# Tuning a minibinder against an SCP2 domain protein

The target was an SCP2 domain-containing protein from a Verrucomicrobiota bacterium. Its binding site was largely helical, with leucine-rich surfaces alongside polar and positively charged side chains.

Target sequence: MKNERAYVLLAFTALALASPCQAQHRGTSRQHNSTPQQALDKRQDAFQGDKAKGVHASYQWELSGPNGGDWWLIVNDGTYTMGRGKIHNPSVIFVASDEDWVAMSNKTLNVPLAYLTGRLKIQGSHRLVKDLDKIFP

The starting binder, 70 residues with two helices: SEREELIEFIEEIIEDYPDMFESLEEELKRLAKKMKKGKGAEAEYEEAARAYGKLGRLFIAFLKAAKEAL

Modelled complex:
Amino acid sequence: MKNERAYVLLAFTALALASPCQAQHRGTSRQHNSTPQQALDKRQDAFQGDKAKGVHASYQWELSGPNGGDWWLIVNDGTYTMGRGKIHNPSVIFVASDEDWVAMSNKTLNVPLAYLTGRLKIQGSHRLVKDLDKIFP
Amino acid sequence: SEREELIEFIEEIIEDYPDMFESLEEELKRLAKKMKKGKGAEAEYEEAARAYGKLGRLFIAFLKAAKEAL
């Protein structure tokens, strides 16, 4: 791999630029989720199996607060499974408070703003974050 | 090739960049309207303005990192 430091910086800056603002625009109707569990459950209803073909990735949520917790999602070539807890070496990690995750899911908190101010932290591949948004629009 | 894949990745980011700026610009307009109506939001506006500037700096940092990786 050429210049590992440059690739790390590139992935970090690309992740910041790949905030899921497309998902915010695509789902224009207001949502009334009260907890992160409700928001994650509702998003599963949008699953696009054709967009999951060829994707092999794991996603981890680490949400703080009284309604927070840890969830994982594994996408494997057209299907997915979801569960609670932490997995080892996830491809992408999302970190936020329970309230901020709900606000983003309800479109009352601007997602690029949340990311740029540190209310939403994303660790991992830009491509895999974009894949998630296509699979669960 | 690795180089072709990197170039495609860079192009994807460049295509996404205007959407993020547009989203923040819309938020700034919304907050400015609240301020004009006397409904507060000065601190929120300042936060969004700082985020707007940070986005520009991140894009510059991304381009520099891409140049080094190529």

All structures and binding outcomes described here were computed rather than measured. Each design modified the best one so far, called the working design. Residues belong to the binder unless labelled as the target's.

## Design 1: F9Y and K33R

The F9Y/K33R variant was predicted to associate more readily than the starting binder, and became the working design. On helix 1, F9 had rested against target L10, A14 and H126, whereas Y9 met target L9 and H126. The binder shifted, bringing Y17 onto target F12 and pulling F62 off target L10, T13 and A14. Position 33 made no lasting contact, so the tyrosine was the likelier contributor, though it was never tested alone.

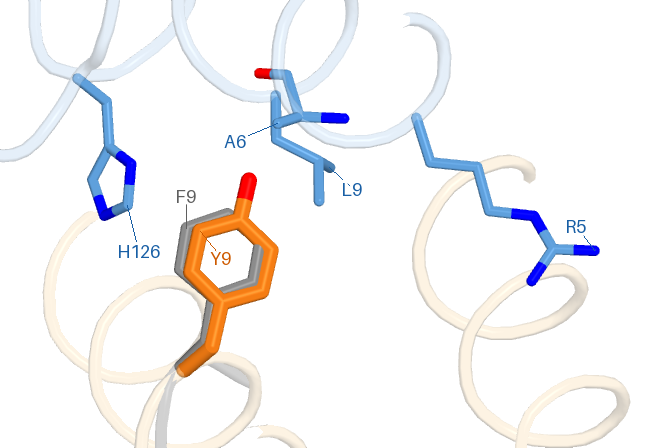
F9Y near target R5, A6, L9 and H126, with the old binder overlaid on the new pose (old side chain gray, new orange, target blue). These views use one predicted model apiece and draw its polar contacts as dashes; the text follows the consensus of the predictions, so the two can differ.

## Design 2: D16V and K39E

For the D16V/K39E variant, expected binding was on par with the working design's, so neither substitution was kept. Valine gave up D16's salt bridge to target K130 and only grazed target L17 and K130. Position 39, in the loop, stayed off the target. The salt bridge appeared dispensable.

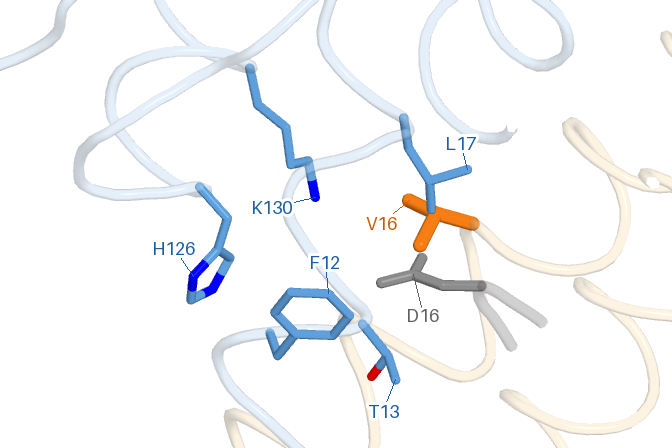
D16V near target L17, H126 and K130.

## Design 3: M20A and L24F

With M20A and L24F introduced, predicted affinity fell sharply. M20 had brushed target F12 and P112, while L24 sat against target P112 and L113. The variant could not be placed reliably. Trimming methionine may have left a gap, or phenylalanine may have been too bulky.

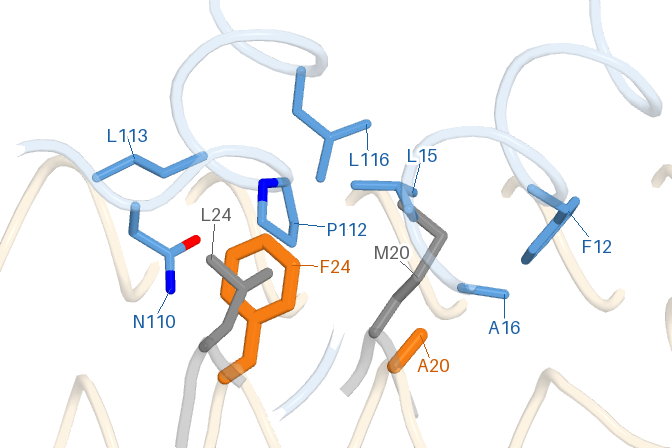
M20A and L24F near target F12, P112 and L113.

## Design 4: E47Y and K54P

The E47Y/K54P variant was predicted to associate far less readily than the working design, and its position was uncertain. On helix 2, E47 had leaned on target T117, and K54 had hydrogen-bonded to the backbone of target L116. Proline cannot donate that bond and disrupts helices, making it a plausible culprit, though tyrosine may have contributed.

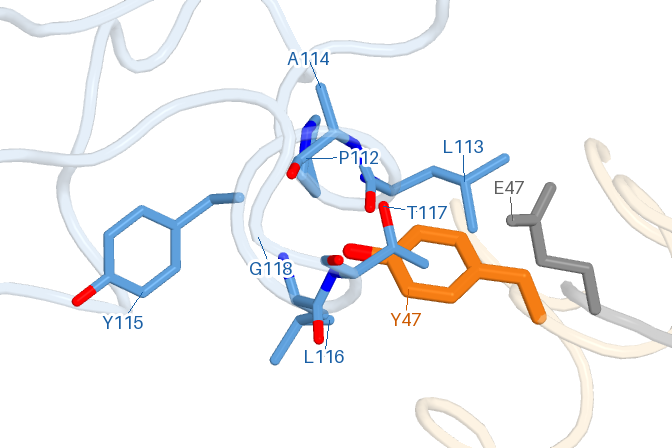
E47Y overlaid on the earlier pose, near target L113, L116 and T117.

## Design 5: P18D, K39E and G53A

For the P18D/K39E/G53A variant, binding was expected to be stronger, and all three substitutions were carried forward. None of these positions held a steady target contact before or after. The binder shifted and Y9 and I13 lost packing, so the contacts did not explain the gain. Replacing proline and glycine within helices may have steadied the fold.

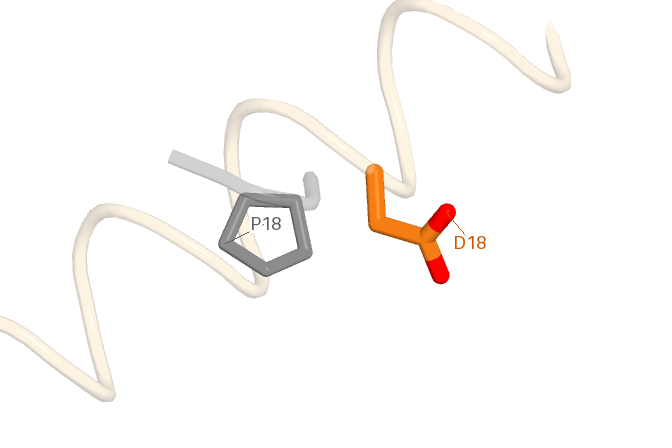
P18D, with no target residue close enough to draw.

## Design 6: D16V and I60T

With D16V and I60T introduced, predicted affinity rose, giving a new working design. Valine again surrendered the salt bridge to target K130, only skimming target A18 and H126. In the shifted complex, however, Y9 and I13 packed against target H126, and E12 hydrogen-bonded to it. Position 60 stayed off the interface. Since D16V had brought no gain in Design 2, it could not take sole credit.

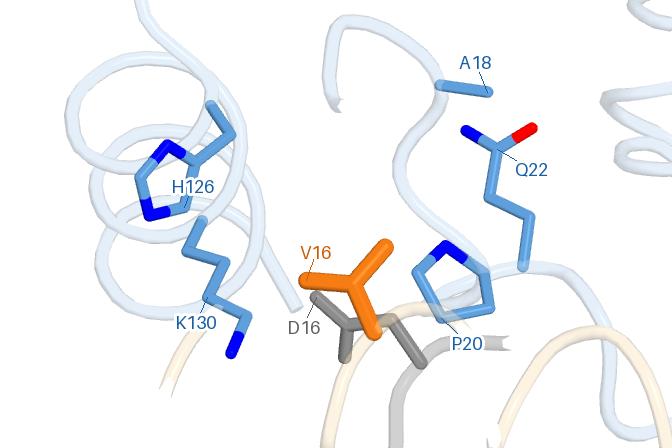
D16V near target A18, H126 and K130.

## Design 7: E47S, A48L and A51R

The E47S/A48L/A51R variant was modelled as associating far less readily, with no dependable placement. E47 had contacted target T117, A48 had grazed target L113, and A51 had nestled against target L116. Larger side chains in place of both alanines may have crowded this patch.

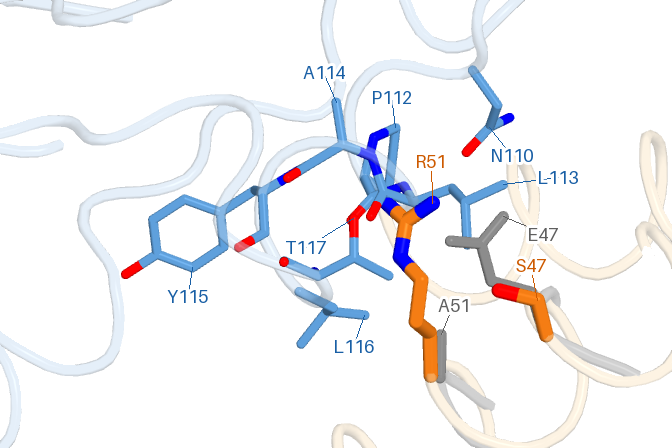
E47S and A51R overlaid on the earlier pose, near target L113, L116 and T117.

## Design 8: L6F and E12T

For the L6F/E12T variant, expected binding was weaker than the working design's. F6 lost L6's faint contact with target L9. T12 still touched target H126, but lacked glutamate's hydrogen bond to it and the salt bridge to target R127. A short, neutral side chain probably served this basic patch less well.

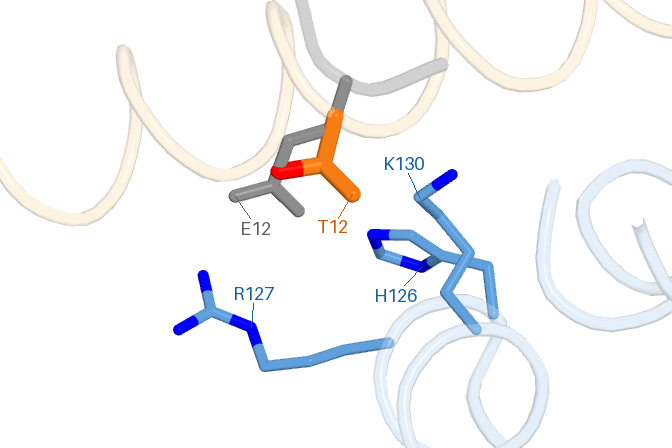
E12T near target H126, R127 and K130.

## Design 9: L6I and I13P

With L6I and I13P introduced, computed affinity fell. I6 made no lasting contact, and P13 only skimmed target T13, whereas I13 had packed against target H126. Y9 also left that histidine, suggesting that proline had distorted helix 1.

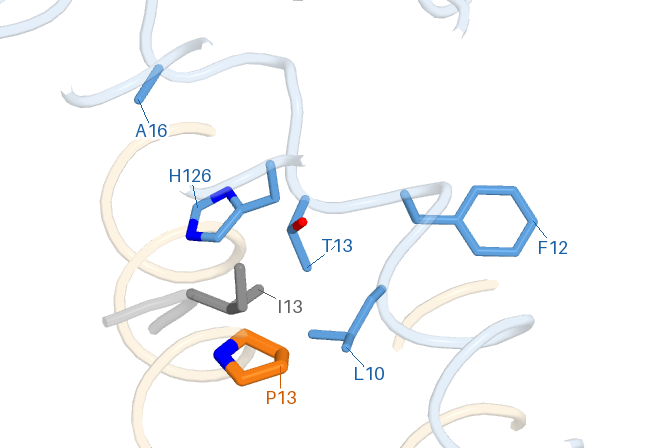
I13P near target F12, T13 and H126.

## Design 10: L24E and F62L

The L24E/F62L variant was predicted to associate far less readily, and no trustworthy complex emerged. L24 had rested on target L113, while F62 only brushed target F12. Putting a charge against leucine was probably costly, although the smaller side chain at 62 could also have mattered.

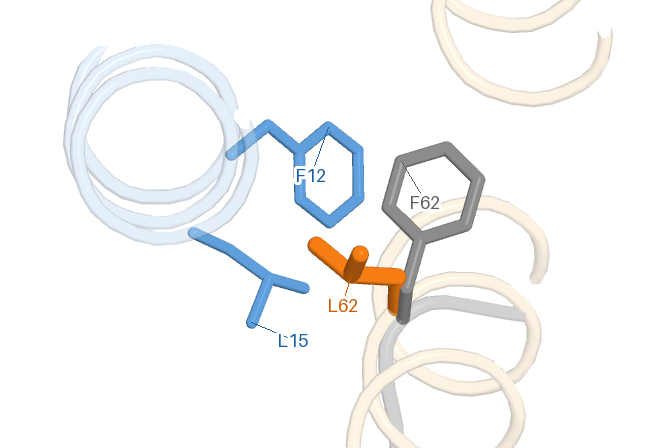
F62L overlaid on the earlier pose, near target F12 and L15.

## Design 11: E2M and L55F

For the E2M/L55F variant, binding was expected to be much weaker. M2 lost E2's light touch on target K2. F55 still met target L116, as leucine had, but the binder shifted and K54 stopped packing there. The larger ring may have displaced its neighbour.

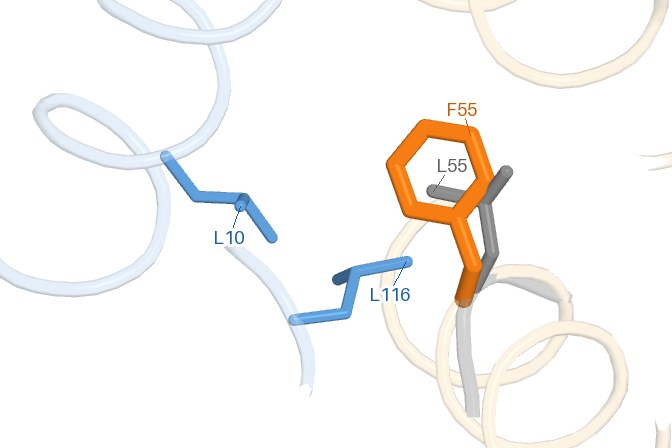
L55F near target L10 and L116, with the old binder overlaid on the new pose.

## Design 12: E47Q, L55F and A69T

With E47Q, L55F and A69T introduced, predicted affinity dropped steeply. Q47 kept the contact with target T117, while T69 lost a marginal one with target R5. F55 again sat on target L116, and K54 lost both its packing and its hydrogen bond there. A new salt bridge from E15 to target K130 did not compensate. The recurring loss at K54 strengthened the suspicion against L55F.

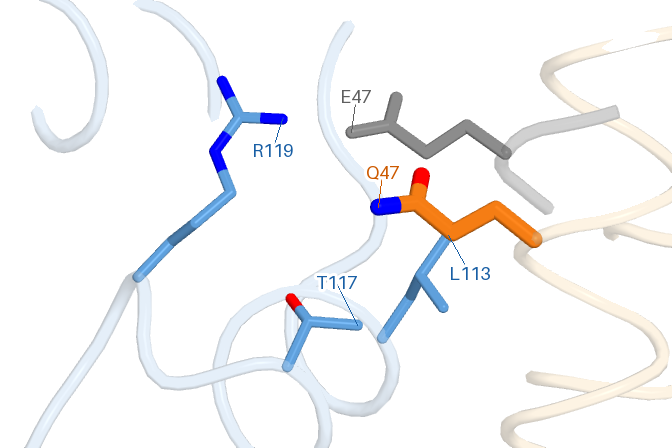
E47Q near target L113, T117 and R119.

## Design 13: I10L, E27D and A48T

The I10L/E27D/A48T variant was predicted to associate about as readily as the working design, which stayed unchanged. Position 10 remained off the target, and T48 grazed target L113 as alanine had. D27 kept E27's contact with target N110 and added a hydrogen bond, but E47 slipped off target T117. These changes may have cancelled out.

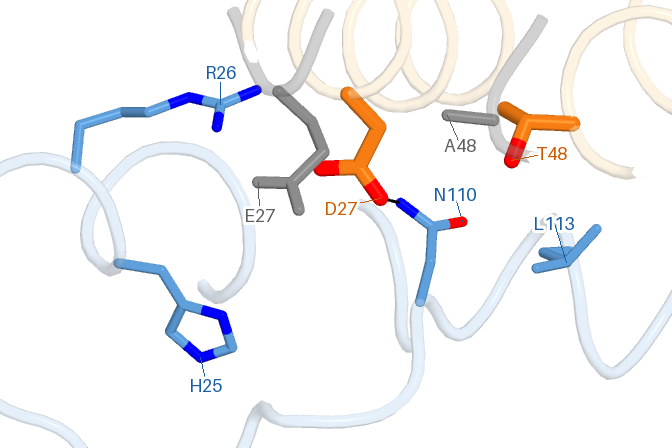
E27D and A48T near target R26, N110 and L113.

## Design 14: D19I and L24Y

For the D19I/L24Y variant, expected binding was far weaker, and the binder's placement was unresolved. D19 had lain against target P20, and L24 against target L113. Tyrosine may have fitted poorly in leucine's space, though its effect could not be separated from that of D19I.

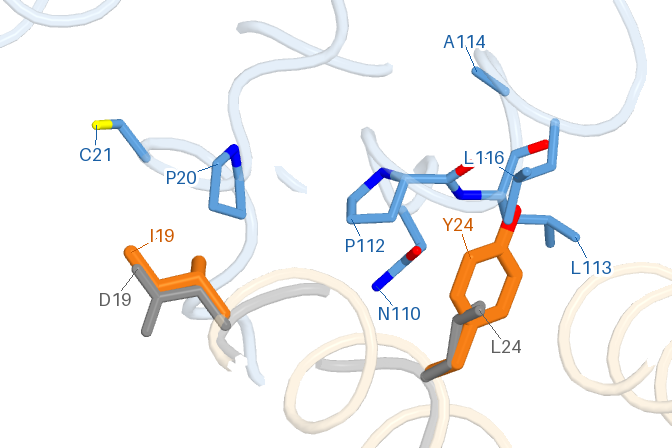
D19I and L24Y overlaid on the earlier pose, near target P20, P112 and L113.

## Design 15: E12L and I13L

With E12L and I13L introduced, modelled affinity fell. L13 preserved the packing against target H126. L12 lay along target R127 and K130, but could form neither glutamate's hydrogen bond nor its salt bridge, the likelier source of the loss.

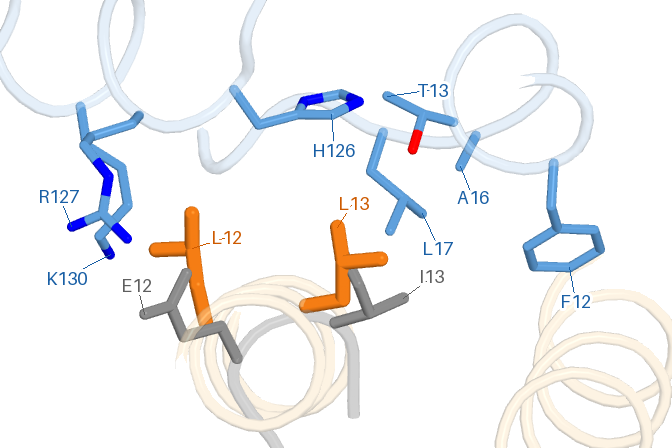
E12L and I13L near target H126, R127 and K130.

## Design 16: E2W and I10D

The E2W/I10D variant was predicted to associate less readily. W2 lost the faint contact with target K2, and position 10 still had no steady partner. As the binder shifted, I13 left target H126 and E15 formed a salt bridge with target K130. Replacing isoleucine with a charge may have disturbed the binder's own packing.

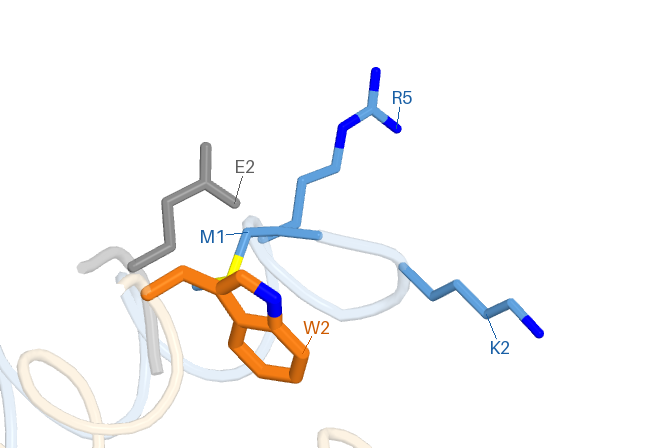
E2W near target M1, K2 and R5.

## Design 17: I10F and E12T

For the I10F/E12T variant, expected binding was weaker than the working design's. F10 gained only a glancing contact with target L9. T12 rested on target K130 without glutamate's polar links to target H126 and R127, and I13 lost its packing on that histidine. This again suggested a preference for glutamate at 12.

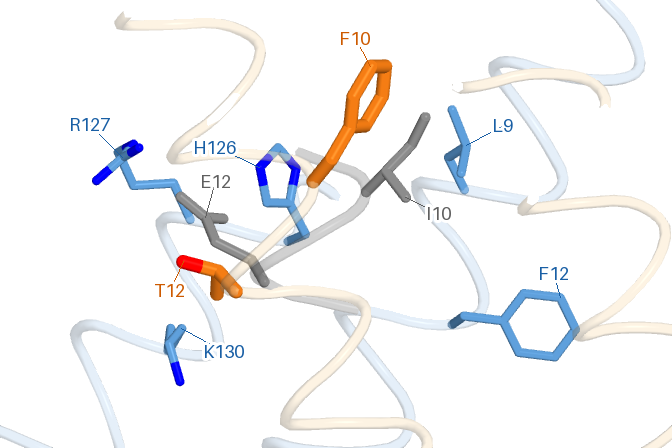
I10F and E12T near target L9, H126, R127 and K130.

## The resulting binder

Design 6 was the best overall, with predicted binding far stronger than the starting binder's and a confidently modelled interface. It carried F9Y, D16V, P18D, K33R, K39E, G53A and I60T.

Final sequence: SEREELIEYIEEIIEVYDDMFESLEEELKRLARKMKKGEGAEAEYEEAARAYAKLGRLFTAFLKAAKEAL

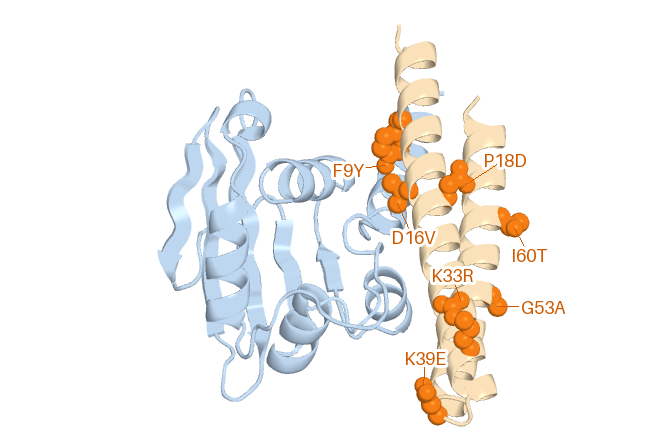
The final complex, with the target pale blue, the binder pale orange and side chains that differ from the start as orange spheres.

## What this target wanted

On helix 1, the predictions favored a cluster around target H126: tyrosine at 9, glutamate at 12 and an aliphatic side chain at 13. In the final model, Y9 also hydrogen-bonded to target T13 and the backbone of target L9, while E12 paired with target R127.

They also favored closely fitting nonpolar side chains over target P112, L113 and L116, supplied by M20, L24, A51 and L55. Around these, K54 bonded to the backbone of target L116, E47 met target T117, and S23 and E27 engaged target N110.

Substitutions always came in groups, so individual effects remained inferences. Still, the predictions argued against aromatic or acidic residues at 24, phenylalanine at 55, bulky replacements for A48 and A51 together, uncharged replacements for E12, and new prolines in either helix.